# Designing a minibinder for a DUF192 domain-containing protein

Target, a DUF192 domain-containing protein from Mycoplasmopsis arginini: MNITIGGKNIPGEYLTNPEDIQRGMMGRTSLDGCMVFKMSRGHHSFWMKNCLIPLDIVFVLNGRVTQIHRDCPPPDVHRMNPPRYTGIGDHVIEFEGGTCPDVKVGDKVGIYP

Starting binder: MSEEEIEEKVDFIVEALKSLGLSKEELIEVARSTMYNAVKQGELRLAKRLLMRVAKEVGVDPGRLIDELAEVIKEVNQ

In silico complex, binder last:
């Protein structure tokens, strides 16, 4: 699968089942390209639980960017309330921190499973 | 950003918020988050237009959105 975003074509993994979505990037030490989460349309919260690298987290609705969280850090094990990264969407796209193309809310995203 | 671009982006967000069946507090949270991104990117006209259109067309209390925008501006300027 691949996406088009910020004028770039980026290969990725497409996650559709709840188990894969729950696991996400947990335990991974790198991400080549992106990880795309198929979600129900609505308001969603993501977190960095058990993630080992920083991530850019992008929310997409109807093929357009709705929210961008850049350089979300791996969790601090001493923090009792880890931060939540929220947005509205029907998809979420994760990139290794700092690698998401320079895009803004409203920009077009092509998602090709 | 041109006025045409601002209107297109605001139209997209307003229609999205109208279609999702969000709670009152969820609507405020999303509006705040969108205004934050706009202000952080130097797009204050976009943030103000979002405030006006969300209050009028989505039915969010404009006093709440004014307070949120003021807080967002302070946060970005820290």
């Amino acid at each position: 699968m691949n996406i088009t975003i910020g004028g770039k074509n980026i290969p990725g993994e497409y996650l559709t089942n709840p188990e894969d979505i729950q696991r996400g990037m947990m335990g991974r030490t790198s991400l080549d390209g992106c990880m795309v989460f198929k979600m129900s349309r609505g308001h969603h919260s993501f977190w960095m639980k058990n993630c080992l690298i920083p991530l850019d987290i992008v929310f997409v609705l109807n093929g357009r960017v709705t929210q961008i969280h850049r350089d979300c850090p791996p969790p601090d094990v001493h923090r009792m309330n880890p931060p939540r990264y929220t947005g509205i969407g029907d998809h979420v796209i994760e990139f290794e921190g700092g690698t998401c193309p320079d895009v803004k809310v409203g920009d077009k995203v092509g998602i090709y499973p | 950003m041109s006025e045409e671009e601002i209107e297109e982006k605001v139209d997209f967000i307003v229609e999205a918020l109208k279609s999702l069946g969000l709670s009152k507090e969820e609507l405020i949270e999303v509006a705040r988050s969108t205004m934050y991104n706009a202000v952080k990117q130097g797009e204050l006209r976009l943030a103000k237009r979002l405030l006006m259109r969300v209050a009028k067309e989505v039915g969010v209390d404009p006093g709440r959105l004014i307070d949120e925008l003021a807080e967002v501006i302070k946060e970005v300027n820290q």

Every structure and outcome here is a prediction, and none rests on binding measurements.

## The binder's helices and the target's strands

Round 1. What does T34->I/D67->K do to the starting binder? Its T34, on helix 2, only grazes target V105, and its D67, on helix 4, has no lasting target contact.

Result: The pair is expected to enhance affinity and becomes the baseline. I34 packs against target V105, while K67 makes no steady contact. Binder V30 gains target H43, and binder E29 loses its hydrogen bond to target T86. A nonpolar side chain beside valine is a plausible explanation, though neither substitution is tested alone.

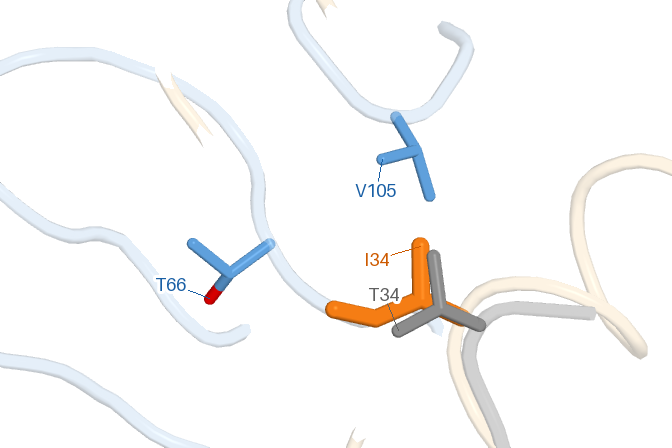
T34->I beside target T66 and V105, with the old side chain gray, the new one orange and target residues blue. In every panel, a dashed line is a polar contact in that particular model; some don't hold up in repeat predictions, and the text doesn't count them.

Round 2. How does V30->Q/E43->V fare? Binder V30, on helix 2, rests against target H43 and I88, and binder E43, in a loop, packs and forms a salt bridge with target K104.

Result: This variant is predicted to be severely damaging, and no reliable bound arrangement emerges. It makes a nonpolar contact residue polar and removes a charge pair, and either could be responsible.

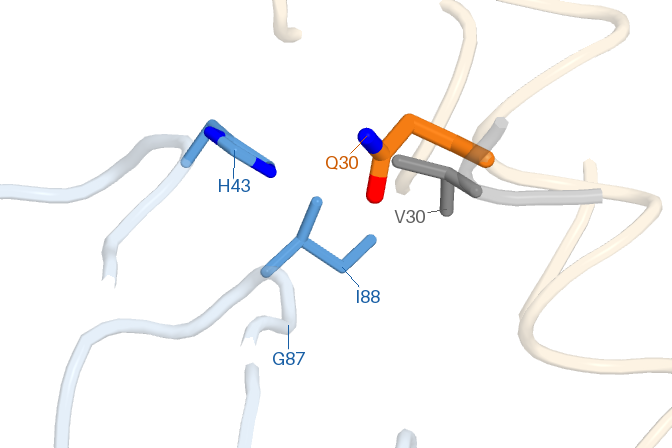
V30->Q with target H43, G87 and I88.

Round 3. What follows from F12->W/S33->Q? Binder F12, on helix 1, lies against target L61, R64 and T66, while binder S33, on helix 2, hydrogen-bonds to target Q67.

Result: The design underperforms badly in silico and cannot be placed on the target with confidence. Both replacements are larger, so crowding at either site is possible.

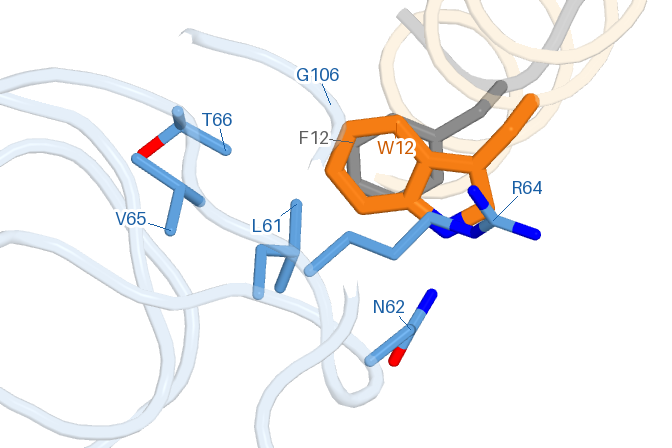
F12->W with target L61, R64, T66 and their neighbors.

## Around target K104 and V105

Round 4. What is the effect of E43->Q alone? The binder's glutamate lies along target K104 and pairs with its charge.

Result: The variant is predicted to bind more weakly. Q43 still packs against the lysine, but a neutral amide cannot form the salt bridge. That attraction appears to be lost with nothing gained in exchange.

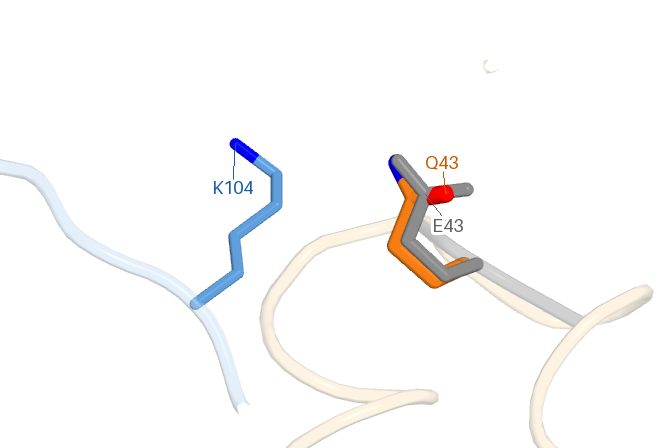
E43->Q beside target K104.

Round 5. How does I13->L compare with the baseline? Binder I13, on helix 1, contacts target V105.

Result: Leucine is predicted to be helpful and is carried forward. It keeps the V105 contact, and binder Q41 gains a hydrogen bond to that residue's backbone. Leucine branches farther from the main chain and generally suits helices better than isoleucine, which may ease the fit.

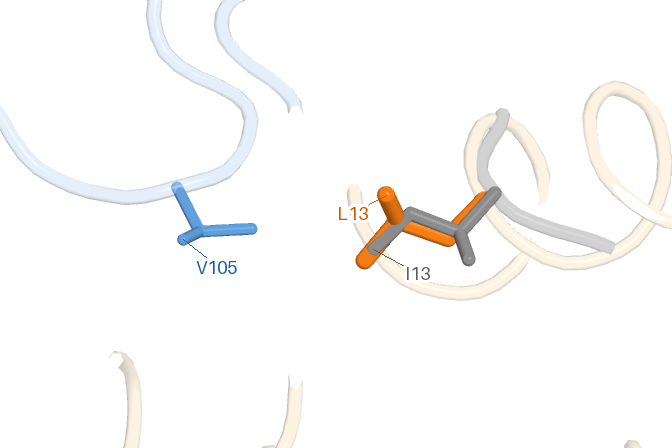
I13->L beside target V105.

## The target-facing sides of helices 1 and 2

Round 6. What happens with F12->Q? The binder's aromatic ring covers target L61, R64 and T66.

Result: This substitution is expected to reduce affinity sharply, leaving no trustworthy model of the complex. Glutamine gives up the ring's packing and may push a polar amide against nonpolar surface near target L61.

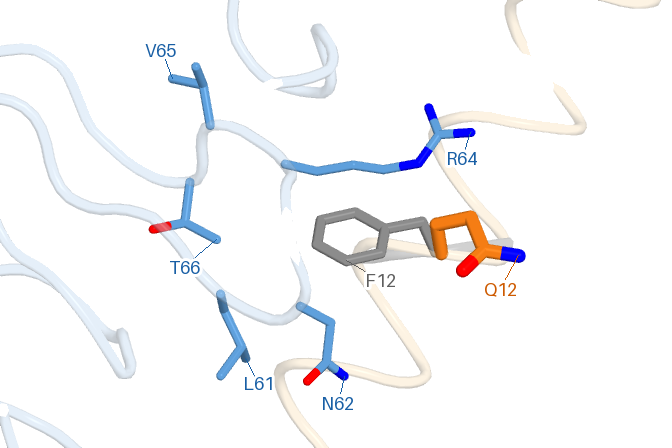
F12->Q, laid onto the earlier design's pose, with target L61, R64 and T66.

Round 7. Where does I34->Y/N37->Y lead? On helix 2, binder I34 now only brushes target T66, Q67 and V105. Binder N37 hydrogen-bonds to target Q67 and the I68 backbone, and packs against V105.

Result: The pair is predicted to be very harmful. Y34 bonds to the target's T66 backbone and contacts T66, Q67 and I88. Y37 contacts target I68 and V105 and bonds to the V105 backbone. However, the asparagine's hydrogen bonds are gone, and binder F12 and K9 lose target L61 and G106, respectively. The bulky rings may shift the binder, making local contacts at the expense of helix 1.

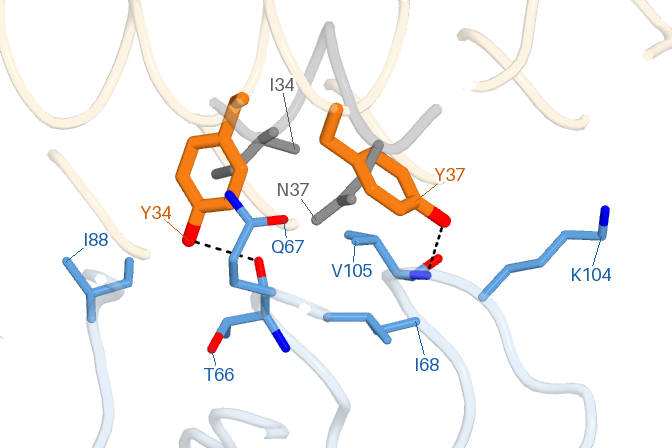
I34->Y/N37->Y with target T66, Q67, I68, I88 and V105.

Round 8. What does L20->A/E43->Q bring? Binder L20, on helix 1, sits against target R41 and I88, and binder E43 pairs with target K104.

Result: A much weaker binder is predicted, with no dependable docking position. E43->Q alone cost less, though on an earlier baseline, which suggests that trimming away the leucine's packing adds to the loss.

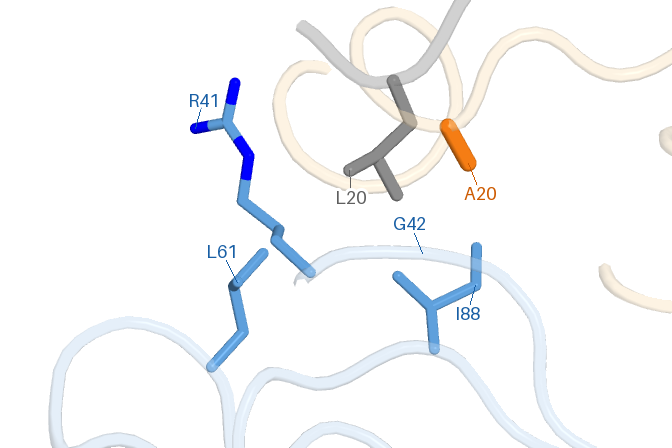
L20->A with target R41, L61 and I88.

Round 9. How does the binder respond to N37->D/E43->Q? Its N37 bonds to target Q67 and the I68 backbone and touches V105, while its E43 forms the salt bridge to target K104.

Result: The combination is predicted to be highly damaging, and its placement is uncertain. Aspartate cannot donate a hydrogen bond as asparagine does, and its charge is costly to bury. That may compound the loss of the salt bridge.

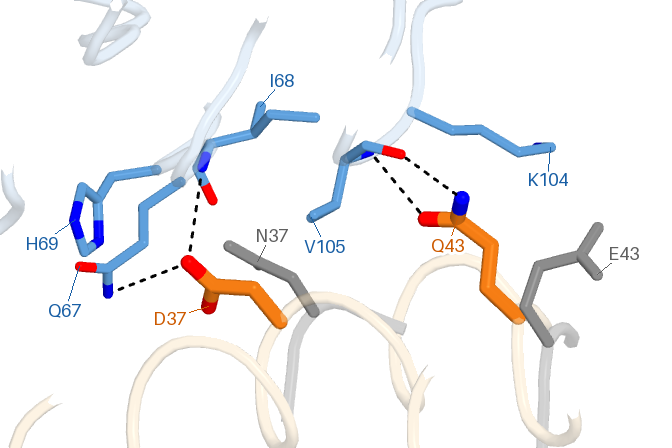
N37->D/E43->Q with target Q67, I68, K104 and V105.

Round 10. What comes of M35->Q? Binder M35 lies on helix 2 without persistently touching the target.

Result: It underperforms by a wide margin in silico. Q35 makes no lasting target contact either, yet binder F12 loses target L61, and binder N37 and Q41 lose hydrogen bonds to target Q67 and the V103 backbone, respectively. Binder L17 picks up target I88. Direct contacts do not explain this, but methionine may support the binder's own fold.

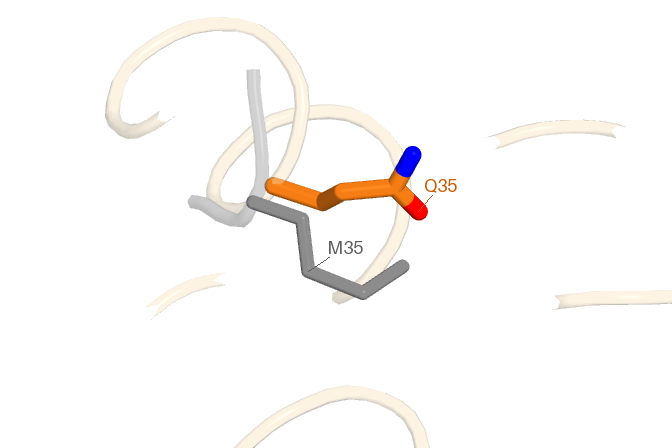
M35->Q, with no target residue near enough to draw.

Round 11. What is the effect of A16->T/E43->L? Binder A16, on helix 1, just reaches target L61 and I88, and binder E43 pairs with target K104.

Result: The pair is expected to reduce affinity greatly, and no convincing complex forms. Branched threonine may fit poorly in this helical site, and leucine offers the lysine no polar partner. Their effects cannot be separated.

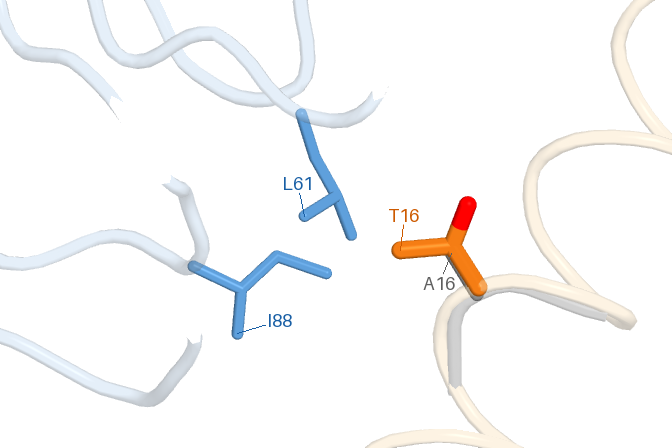
A16->T, laid onto the earlier design's pose, with target L61 and I88.

Round 12. How does F12->Q/S33->T perform? Binder F12 packs against target L61, R64 and T66, and binder S33 bonds to target Q67 through both side chain and backbone.

Result: Binding is predicted to be far weaker, with the binder's position unresolved. F12->Q alone did the same, so this round says little about threonine.

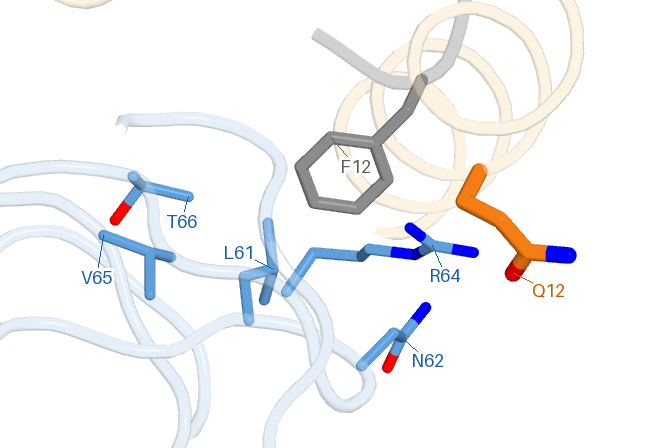
F12->Q with target L61, N62, R64, V65 and T66.

Round 13. What does A16->L/L20->F do to helix 1? Binder A16 lightly touches target L61 and I88, while binder L20 packs against target R41 and I88.

Result: These substitutions are predicted to be strongly harmful and yield no credible bound model. They add bulk on successive helical turns facing target I88, which may overfill the space.

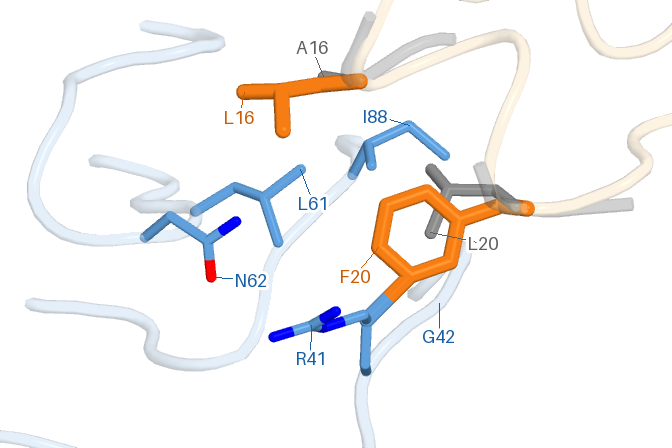
A16->L/L20->F with target R41, L61 and I88.

## The target's L61 to R70 stretch

Round 14. What follows from N37->S/E43->Q? Binder N37 bonds to target Q67 and the I68 backbone and contacts V105. Binder E43 packs and pairs with target K104.

Result: The variant outperforms the baseline in silico and replaces it. S37 keeps the I68 backbone bond and packs against Q67. Q43 contacts K104 and V105 and bonds to the V105 backbone. Binder I34, A38 and Q41 gain packing with target Q67, V105 and I68, respectively. Binder S33 loses its bond to Q67, and Q41 its bonds to the V103 and V105 backbones.

The smaller serine may let helix 2 settle closer, giving Q43 contacts that offset the salt bridge. Serine is never tested alone, so the credit belongs to the pair.

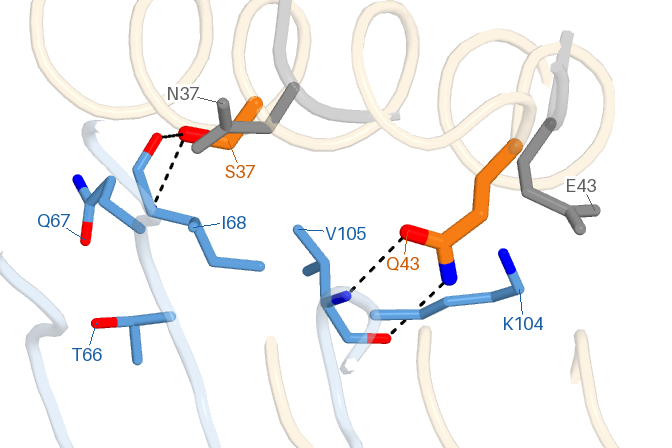
N37->S/E43->Q with target Q67, I68, K104 and V105.

Round 15. How does F12->S/Q41->E compare? Binder F12 covers target L61, R64 and T66. Binder Q41, on helix 2, packs against target I68 and K104, hydrogen-bonds to R70 and shares a backbone bond with K104.

Result: The pair is predicted to be tolerated, about level with the baseline, which stays. S12 contacts and hydrogen-bonds to R64. E41 forms a salt bridge with R70 while keeping the I68 contact and K104 backbone bond. Helix 1 rearranges: binder A16 gains target L61 and N62, L13 trades target V105 for G106, and K9 loses its V105 backbone bond. The new contacts may compensate for the missing ring.

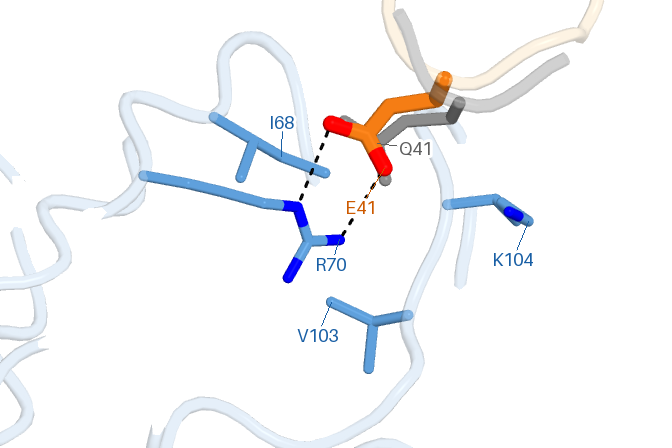
Q41->E with target I68, R70, V103 and K104.

Round 16. What happens with S33->Q/I34->H? Binder S33 now only skims target Q67 and T86, and binder I34 packs against target Q67.

Result: This design is predicted to bind much more weakly. Q33 remains marginal, while H34 bonds to the target's T66 backbone and contacts V105. Binder S37 loses its Q67 packing and I68 backbone bond, and binder F12 loses target L61. The larger polar residues may displace helix 2, at a cost that new helix 1 contacts with target G42, T66 and I88 do not repay.

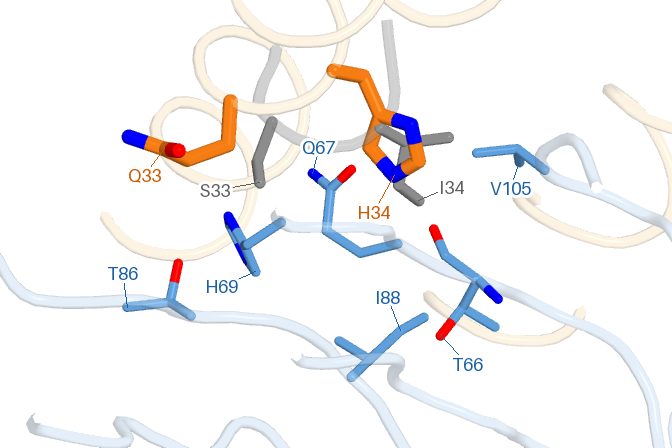
S33->Q/I34->H with target T66, Q67, T86 and V105.

Round 17. What does F12->W/A16->P do? Binder F12 lies against target L61, R64 and T66, and binder A16 grazes target L61 and I88.

Result: A large loss of affinity is expected. W12 contacts target N62 and R64 and bonds to the N62 backbone, while P16 contacts target R41 and L61. Binder L17 and I34 gain target I88, but K9 and L13 lose target V105, and S19 loses its bond to target R41. Proline may distort helix 1, or tryptophan may shift it.

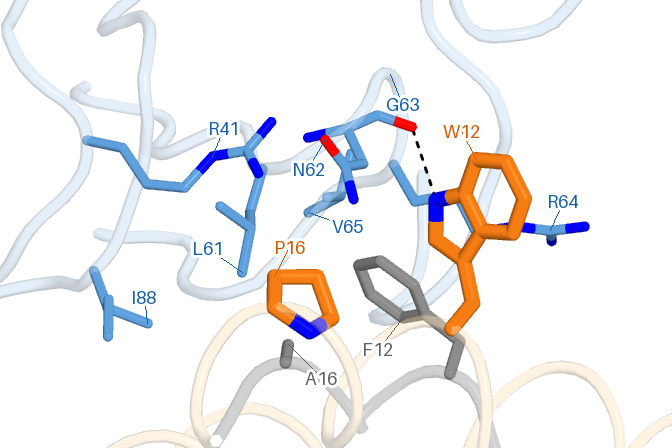
F12->W/A16->P with target R41, L61, N62 and R64.

## The whole interface

The best design, from round 14, carries I13->L/T34->I/N37->S/E43->Q/D67->K. It far outperforms the start in silico, and its interface is predicted with confidence.

Final binder: MSEEEIEEKVDFLVEALKSLGLSKEELIEVARSIMYSAVKQGQLRLAKRLLMRVAKEVGVDPGRLIKELAEVIKEVNQ

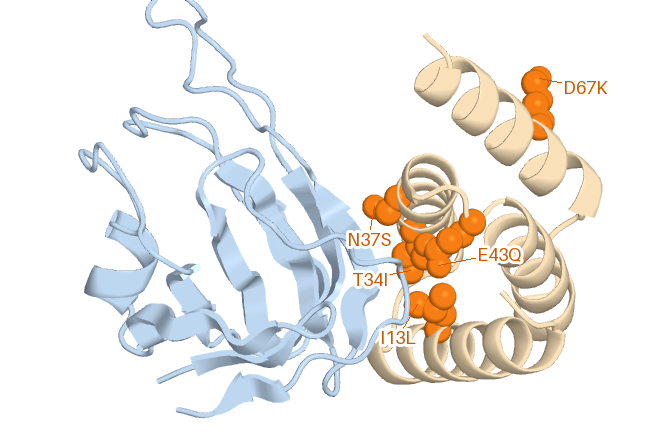
The final complex, with the target pale blue, the binder pale orange and side chains that differ from the start as orange spheres.

The predictions favor moderately sized nonpolar side chains across the binder's face: L13 and A38 against target V105, L20 and V30 against target I88, and I34 against target Q67. Binder F12 covers target L61, R64 and T66, although serine is tolerated there alongside E41.

Polar contacts complete the modelled interface. Binder E8 and K9 form salt bridges with target R64 and D107, and binder S19 and Q41 hydrogen-bond to target R41 and R70. Small, neutral S37 and the amide of Q43 are favored together, bonding to the target's I68 and V105 backbones. With asparagine at binder position 37, glutamate is preferred at 43.

The predictions argue against glutamine at binder positions 12 and 35, even though M35 makes no steady target contact. They also disfavor variants that replace A16 or L20, make V30 polar, put a charge at 37 or add bulk at 33, 34 or 37, although that evidence comes from paired substitutions. Overall, they favor compact side chains that let both helices keep their contacts at once.